Student: The target is the plasmid stabilization protein ParE from Gammaproteobacteria: MKPRYQLTLEAEQDLRGVFRYTLREWGSAQLERYRQALTETLNAIADGEVPRRVVSDNLPGVYVARCQHHFIFYVVPERKPPLVLAVLHERQDLVARLVERFEGY

The starting minibinder is: MSKEEKKRELEEAFSGIVSEYNEAMKKAEEKGASPEAKARLLEWKGIAISIAADFYEEDGLTEEEIIEILDRVRAKQ

Backbone model:
């Protein structure tokens, strides 16, 4: 089976952090609901069911989508599945995380 | 989620972005950051605000409501 989407190492680390935080603060039931919502959002991105919202003219080809309180940053390489670059919380160091992830992009 | 809850969520998001930016700018100035580095930090703040505003507009907040929320956040900083 070919993956419907791929994640950078950094994006995988983002997701592990999100899952740890969600489990700690809200418990396993909320974690499972969030995992399902994230999977649905990523699959919708892969299926072209999410509008490709441009982040900035300074980040050509980078799009952003939202899942609950997280922004999902991704690119769509020619003839390849979408590649997720970052999953960043709207209220947790968003500016610093954008700089860290996209400075020199 | 009700419109009032969406407004509170956006206000918290804007507050976090602005507060984080203010702290980061203060540290940058203390370290003697170049004008170019400070301009880029301001640019990233603008990007963060725009992303949040766009998605909350999709949730049903009007541009006027979003501007009012941002003005409130700025006035408190």
């Amino acid at each position: 089976m070919k993956p419907r989407y791929q994640l950078t190492l950094e994006a995988e680390q983002d997701l592990r952090g999100v899952f740890r935080y969600t489990l700690r603060e809200w418990g396993s039931a909320q974690l499972e609901r969030y995992r399902q919502a994230l999977t649905e959002t990523l699959n919708a991105i892969a299926d072209g069911e999410v509008p490709r919202r441009v982040v900035s003219d300074n980040l050509p080809g980078v799009y952003v989508a939202r899942c609950q309180h997280h922004f999902i940053f991704y690119v769509v390489p020619e003839r390849k599945p979408p590649l997720v670059l970052a999953v960043l919380h709207e209220r947790q160091d968003l500016v610093a995380r954008l700089v860290e992830r996209f400075e020199g992009y | 989620m009700s419109k009032e809850e969406k407004k509170r969520e956006l206000e918290e998001a804007f507050s976090g972005i602005v507060s984080e930016y203010n702290e980061a700018m203060k540290k940058a100035e203390e370290k003697g950051a170049s004008p170019e580095a400070k301009a880029r930090l301001l640019e990233w703040k603008g990007i963060a605000i725009s992303i949040a505003a766009d998605f909350y507009e999709e949730d049903g907040l009007t541009e006027e409501e979003i501007i009012e929320i941002l003005d409130r956040v700025r006035a408190k900083q």

Tutor: Every structure and outcome here is a computed prediction, with no experimental confirmation.

Student: Binder Asp54, in helix 2, grazes the target's Arg53, while Arg74, in helix 3, has no steady contact. Would p.Asp54Gly/p.Arg74Lys make binding worse or better?

Tutor: Better, by prediction, so this mutant becomes the parent, the design to beat. Gly54 still grazes Arg53 and Lys74 stays uninvolved. The contacts don't explain the gain, and neither mutation can be credited alone.

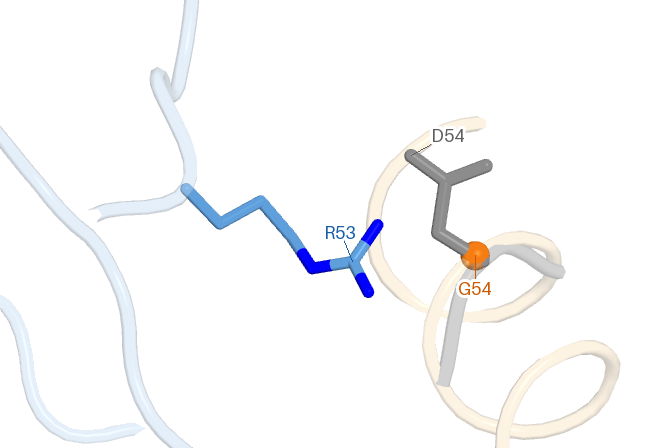
p.Asp54Gly beside target Arg53, with the old side chain gray, the new orange and target residues blue. Throughout, dashed lines are the polar contacts of just the one model drawn; only those that persist from model to model count as bonds in the text.

Student: Glu20, in binder helix 1, rests against the target's Val95 and like-charged Asp93, and hydrogen-bonds to the backbone of Leu94, Val95 and Ala96. Would p.Glu20Gln bind less well than the parent?

Tutor: Yes, far less well in the prediction. Gln20 keeps only the Asp93 contact, though binder Ile51 gains target Val64. Glutamate probably caps the exposed backbone NH groups at the start of that target helix, which a neutral amide does less well.

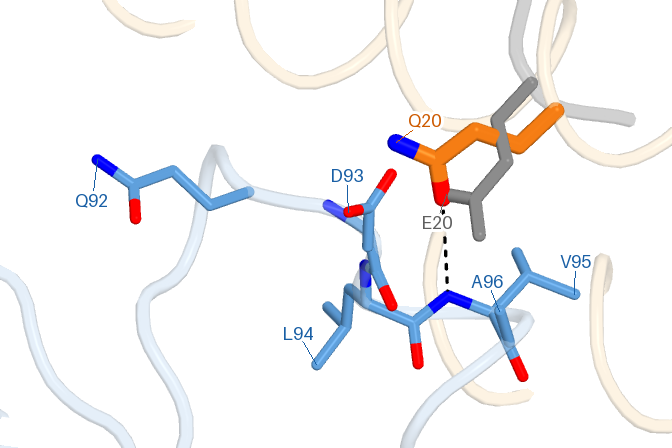
p.Glu20Gln with target residues Gln92 to Ala96.

Student: Binder Lys45, in helix 2, just brushes target Val95. Does p.Lys45Ala leave binding better or worse?

Tutor: Predicted binding is better, and this is the new parent. Ala45 also brushes Val95, and binder Phe55 loses a backbone hydrogen bond to target Arg66. The contacts offer no explanation, though a small, uncharged residue may suit the hydrophobic neighbor.

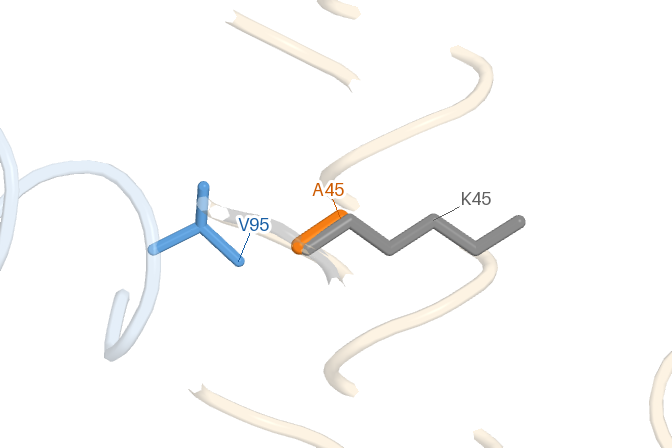
p.Lys45Ala near target Val95.

Student: Ser2, in the binder's opening loop, makes no lasting target contact. How does p.Ser2Thr affect the favorability of binding?

Tutor: It is essentially unaffected in the model, so the parent stays. Thr2 is likewise off the interface.

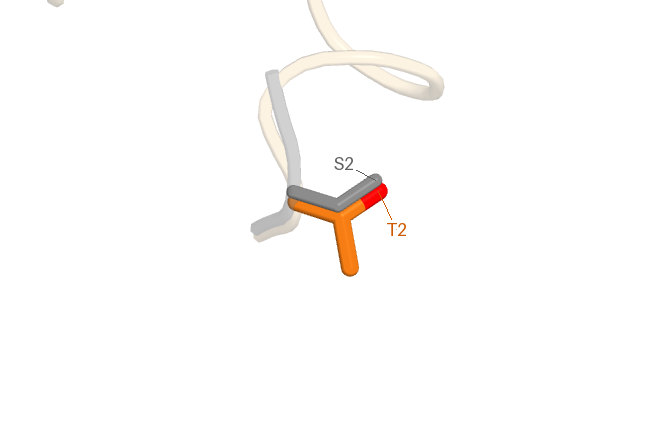
p.Ser2Thr, with no target residue close enough to draw.

Student: Glu58, in binder helix 2, forms a salt bridge with target Arg53. Is p.Glu58Met likely to harm binding?

Tutor: Yes, severe harm is predicted. Met58 hardly reaches Arg53 and the binder shifts, losing Ile17's packing on target Leu94 and Tyr56's hydrogen bond to target Glu90. The charge pair seems to hold the binder in register.

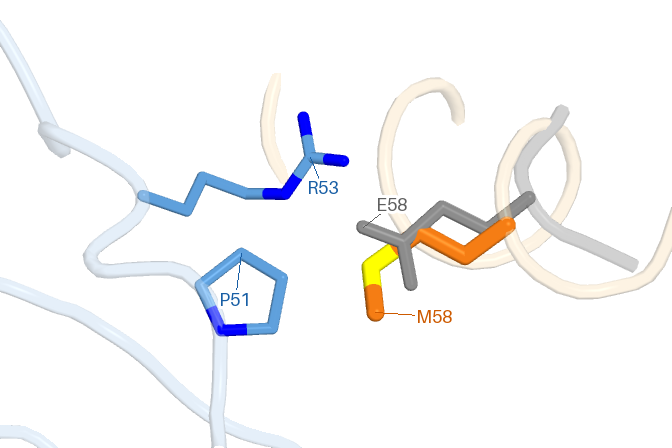
p.Glu58Met with target Pro51 and Arg53.

Student: Binder Trp44, in helix 2, lies against the target's Leu59, Leu98, Val99, Phe102 and Glu103. Does p.Trp44Leu make the binder less sticky?

Tutor: Yes, it is expected to be much less sticky. Leu44 reaches only Leu98 and Val99, and new contacts elsewhere don't compensate. Leucine is apparently too small to cover this broad, mostly hydrophobic patch.

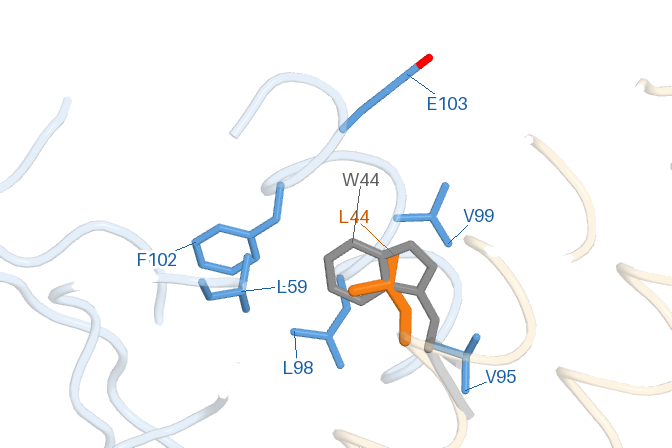
p.Trp44Leu with target Leu59, Val95, Leu98, Val99, Phe102 and Glu103.

Student: The parent's Ala45 lightly touches target Val95. Would p.Ala45Glu make binding worse or better?

Tutor: Worse, in the model. Glu45 touches Val95 just as lightly, and binder Glu43 loses its hydrogen bond to target Asn58. Alanine beats both lysine and glutamate, suggesting that long, charged side chains fit poorly here.

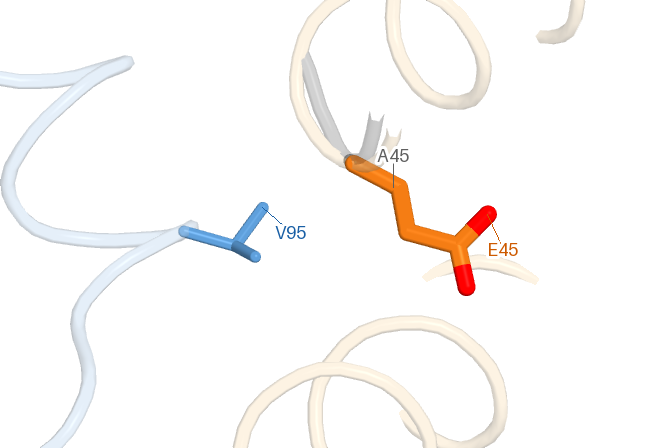
p.Ala45Glu near target Val95.

Student: Leu41, in binder helix 2, also skims target Val95. Would p.Leu41Ile bind less well than the parent?

Tutor: No, it is predicted to bind better and becomes the parent. Ile41 has no steady target contact, but binder Ile17 now packs against Val95, and binder Glu9 nears the like-charged target Glu90. The benefit may be indirect, through how the binder's helices settle together.

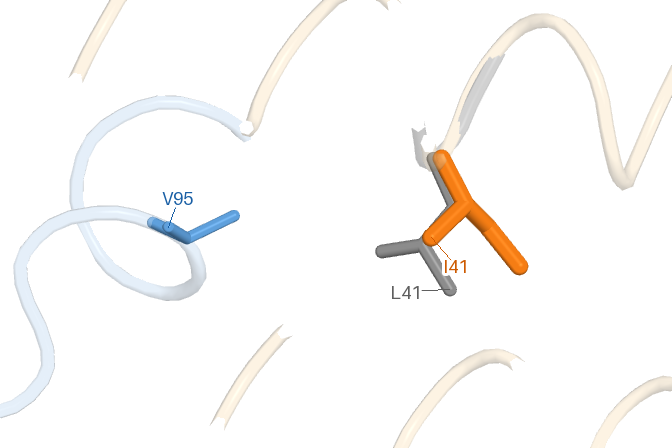
p.Leu41Ile near target Val95.

Student: Binder Ala13, in helix 1, makes only glancing contact with the target's Glu90 and Arg91. Does p.Ala13Thr leave binding better or worse?

Tutor: Better, as computed, and it is carried forward. Thr13 hydrogen-bonds to both and packs against Glu90. Target Arg91 also gains a backbone hydrogen bond with binder Glu9 and packing from Glu12. A small hydroxyl-bearing side chain seems well matched to this polar loop.

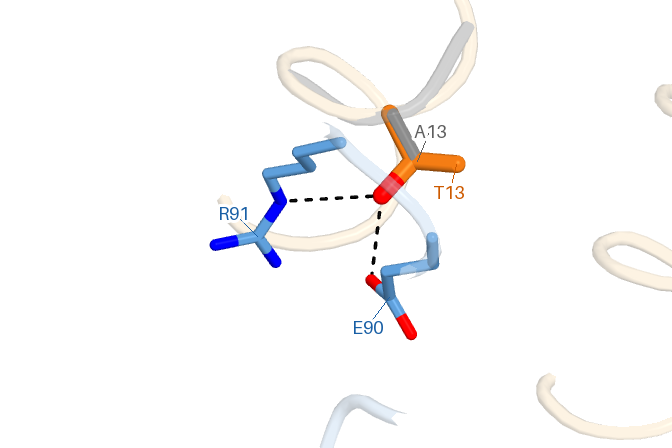
p.Ala13Thr with target Glu90 and Arg91.

Student: Nearby, binder Glu12 leans on target Arg91 and forms a salt bridge with it. How does p.Glu12Gln affect the favorability of binding?

Tutor: The prediction is about level, so the parent stays. Gln12 keeps the packing and substitutes a hydrogen bond. The charge looks dispensable, perhaps because binder Glu9 also pairs with Arg91.

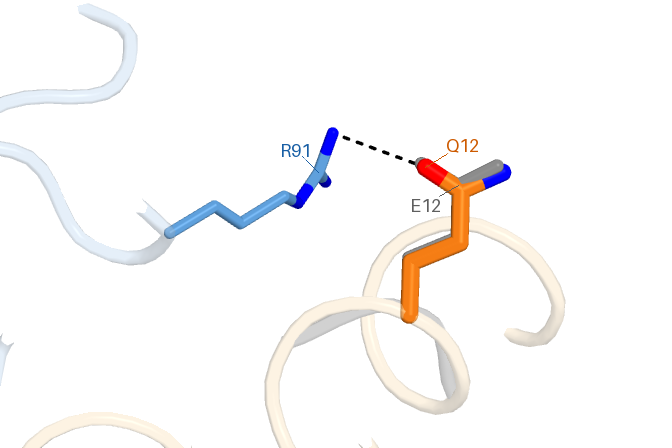
p.Glu12Gln with target Arg91.

Student: Binder Glu20 still bonds to the target backbone at Leu94 to Ala96, beside the negative Asp93. Is p.Glu20Arg likely to be harmful?

Tutor: Yes, very harmful to predicted binding. Arg20 forms a salt bridge with Asp93 but gives up the backbone bonds, and binder Glu9 loses its backbone bond to target Arg91. Arginine's side chain cannot accept hydrogen bonds, and capping the helix seems to matter more than matching the neighboring charge.

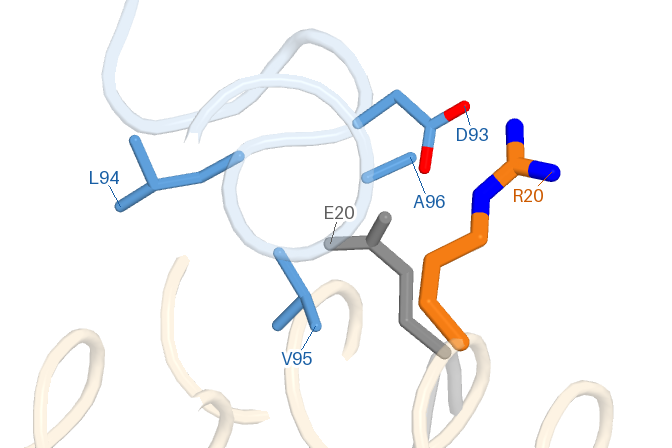
p.Glu20Arg with target residues Asp93 to Ala96.

Student: Binder Phe55, in helix 2, nestles among the target's Arg53, Val64, Ala65, Arg66 and Phe71, while Glu20 holds those backbone bonds. Does p.Glu20Phe/p.Phe55Tyr make the binder less sticky?

Tutor: Yes, far less sticky by prediction, and the model cannot place the binder reliably, so there are no new contacts to read. Losing Glu20 could suffice, given its other replacements, but Tyr55's effect is not isolated.

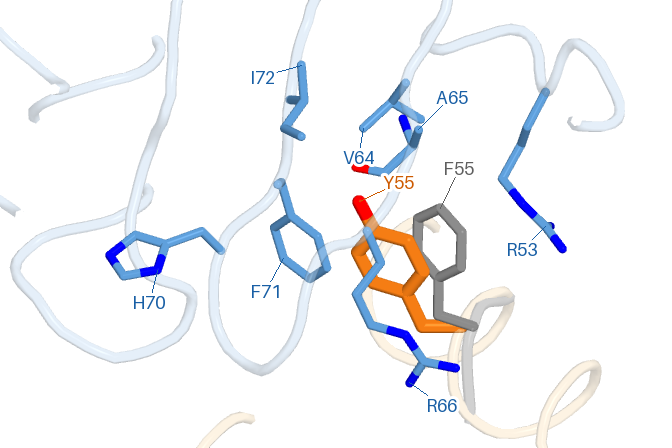
p.Phe55Tyr, laid onto the parent's pose, with target Arg53, Val64 to Arg66 and His70 to Ile72.

Student: Ala52, in binder helix 2, scarcely meets target Phe71. Would p.Ala52Phe make binding worse or better?

Tutor: Much worse, the model predicts. Phe52 contacts the target's Phe71, Glu90 and Leu94, but target Arg91 loses its salt bridge with binder Glu9 and its packing with Glu12. The ring may wedge helix 1 away from that loop.

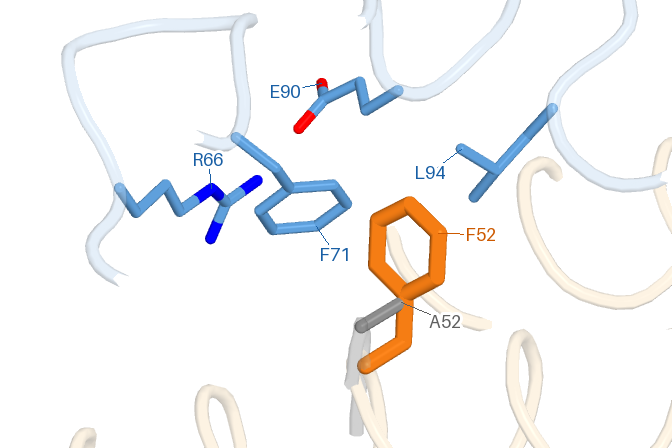
p.Ala52Phe with target Arg66, Phe71, Glu90 and Leu94.

Student: One helical turn earlier, binder Ala48 sits against target Leu94. Would p.Ala48Ile bind less well than the parent?

Tutor: Yes, far less well, as modelled. Ile48 adds the target's Val95 and Leu98, yet binder Glu9 loses its bonds to target Arg91 and Glu12 loses its packing there. Again, extra bulk probably prevents a close fit.

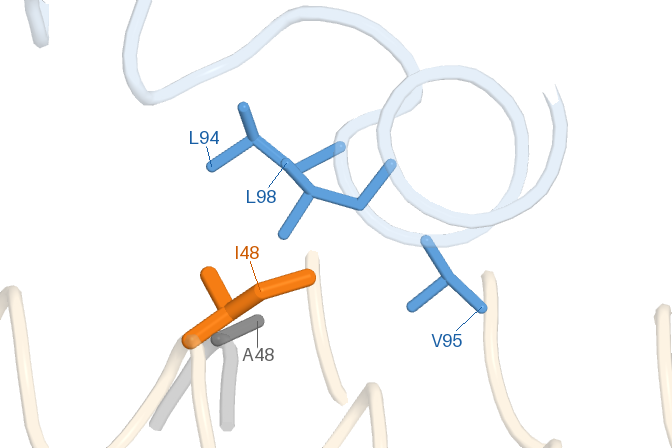
p.Ala48Ile with target Leu94, Val95 and Leu98.

Student: Binder Glu58 is still paired with target Arg53. Does p.Glu58Arg leave binding better or worse?

Tutor: Predicted binding is far worse. Arg58 puts positive charge beside Arg53 and the binder moves, breaking hydrogen bonds from Glu9 to target Arg91 and from Thr13 to target Glu90. Since uncharged methionine also fares badly, losing the salt bridge probably matters even without repulsion.

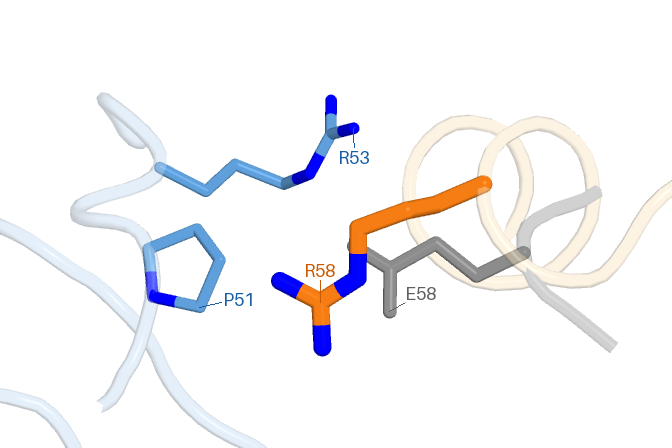
p.Glu58Arg with target Pro51 and Arg53.

Student: Tyr56, in binder helix 2, hydrogen-bonds to the target's Glu90 and Arg91 and rests on Glu90. How does p.Tyr56Glu affect the favorability of binding?

Tutor: It goes down in the prediction. Glu56 trades those contacts for a salt bridge with target Arg66, and binder Thr13 loses its bond to Glu90. The new pair apparently cannot replace tyrosine's hold on the loop.

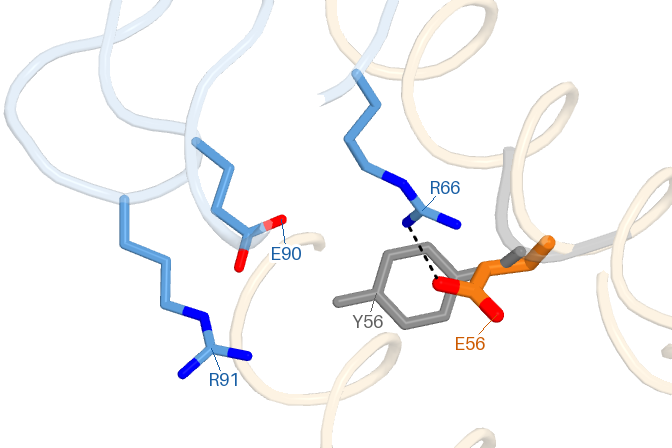
p.Tyr56Glu with target Arg66, Glu90 and Arg91.

Student: Which design is best overall?

Tutor: The one carrying p.Ala13Thr/p.Leu41Ile/p.Lys45Ala/p.Asp54Gly/p.Arg74Lys, which is predicted to bind far better than the start, with a confidently modelled interface: MSKEEKKRELEETFSGIVSEYNEAMKKAEEKGASPEAKARILEWAGIAISIAAGFYEEDGLTEEEIIEILDRVKAKQ

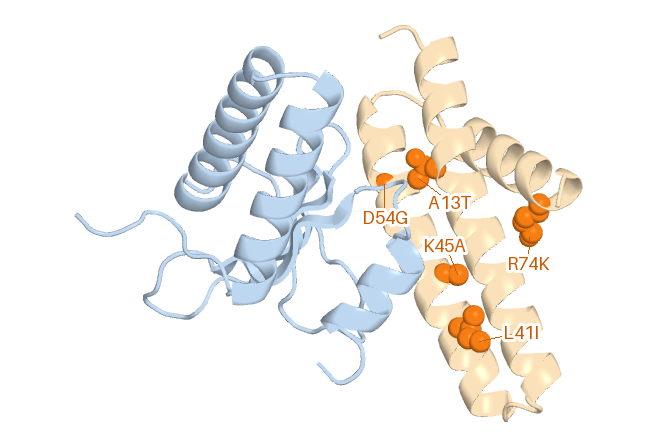
The final complex, with the target pale blue, the binder pale orange and side chains that differ from the start as orange spheres.

Student: What does this target want from a binder?

Tutor: The predictions favor Glu20 capping the target helix at Leu94 to Ala96, Glu58 pairing with target Arg53, and a large aromatic, Trp44, covering the patch around target Leu98 and Phe102. Thr13 and Tyr56 supply hydrogen bonds to the target's Glu90 and Arg91, while binder position 12 accepts glutamate or glutamine. Binder Ile17, Ile51 and Phe55 add hydrophobic packing, though none is tested alone.

The predictions also favor alanine at binder positions 45, 48 and 52, and isoleucine at 41. They argue against long, charged residues at 45, bulk at 48 or 52, a smaller residue at 44, losing the negative charge at 20 or 58, and trading established hydrogen bonds at 20 or 56 for a new salt bridge.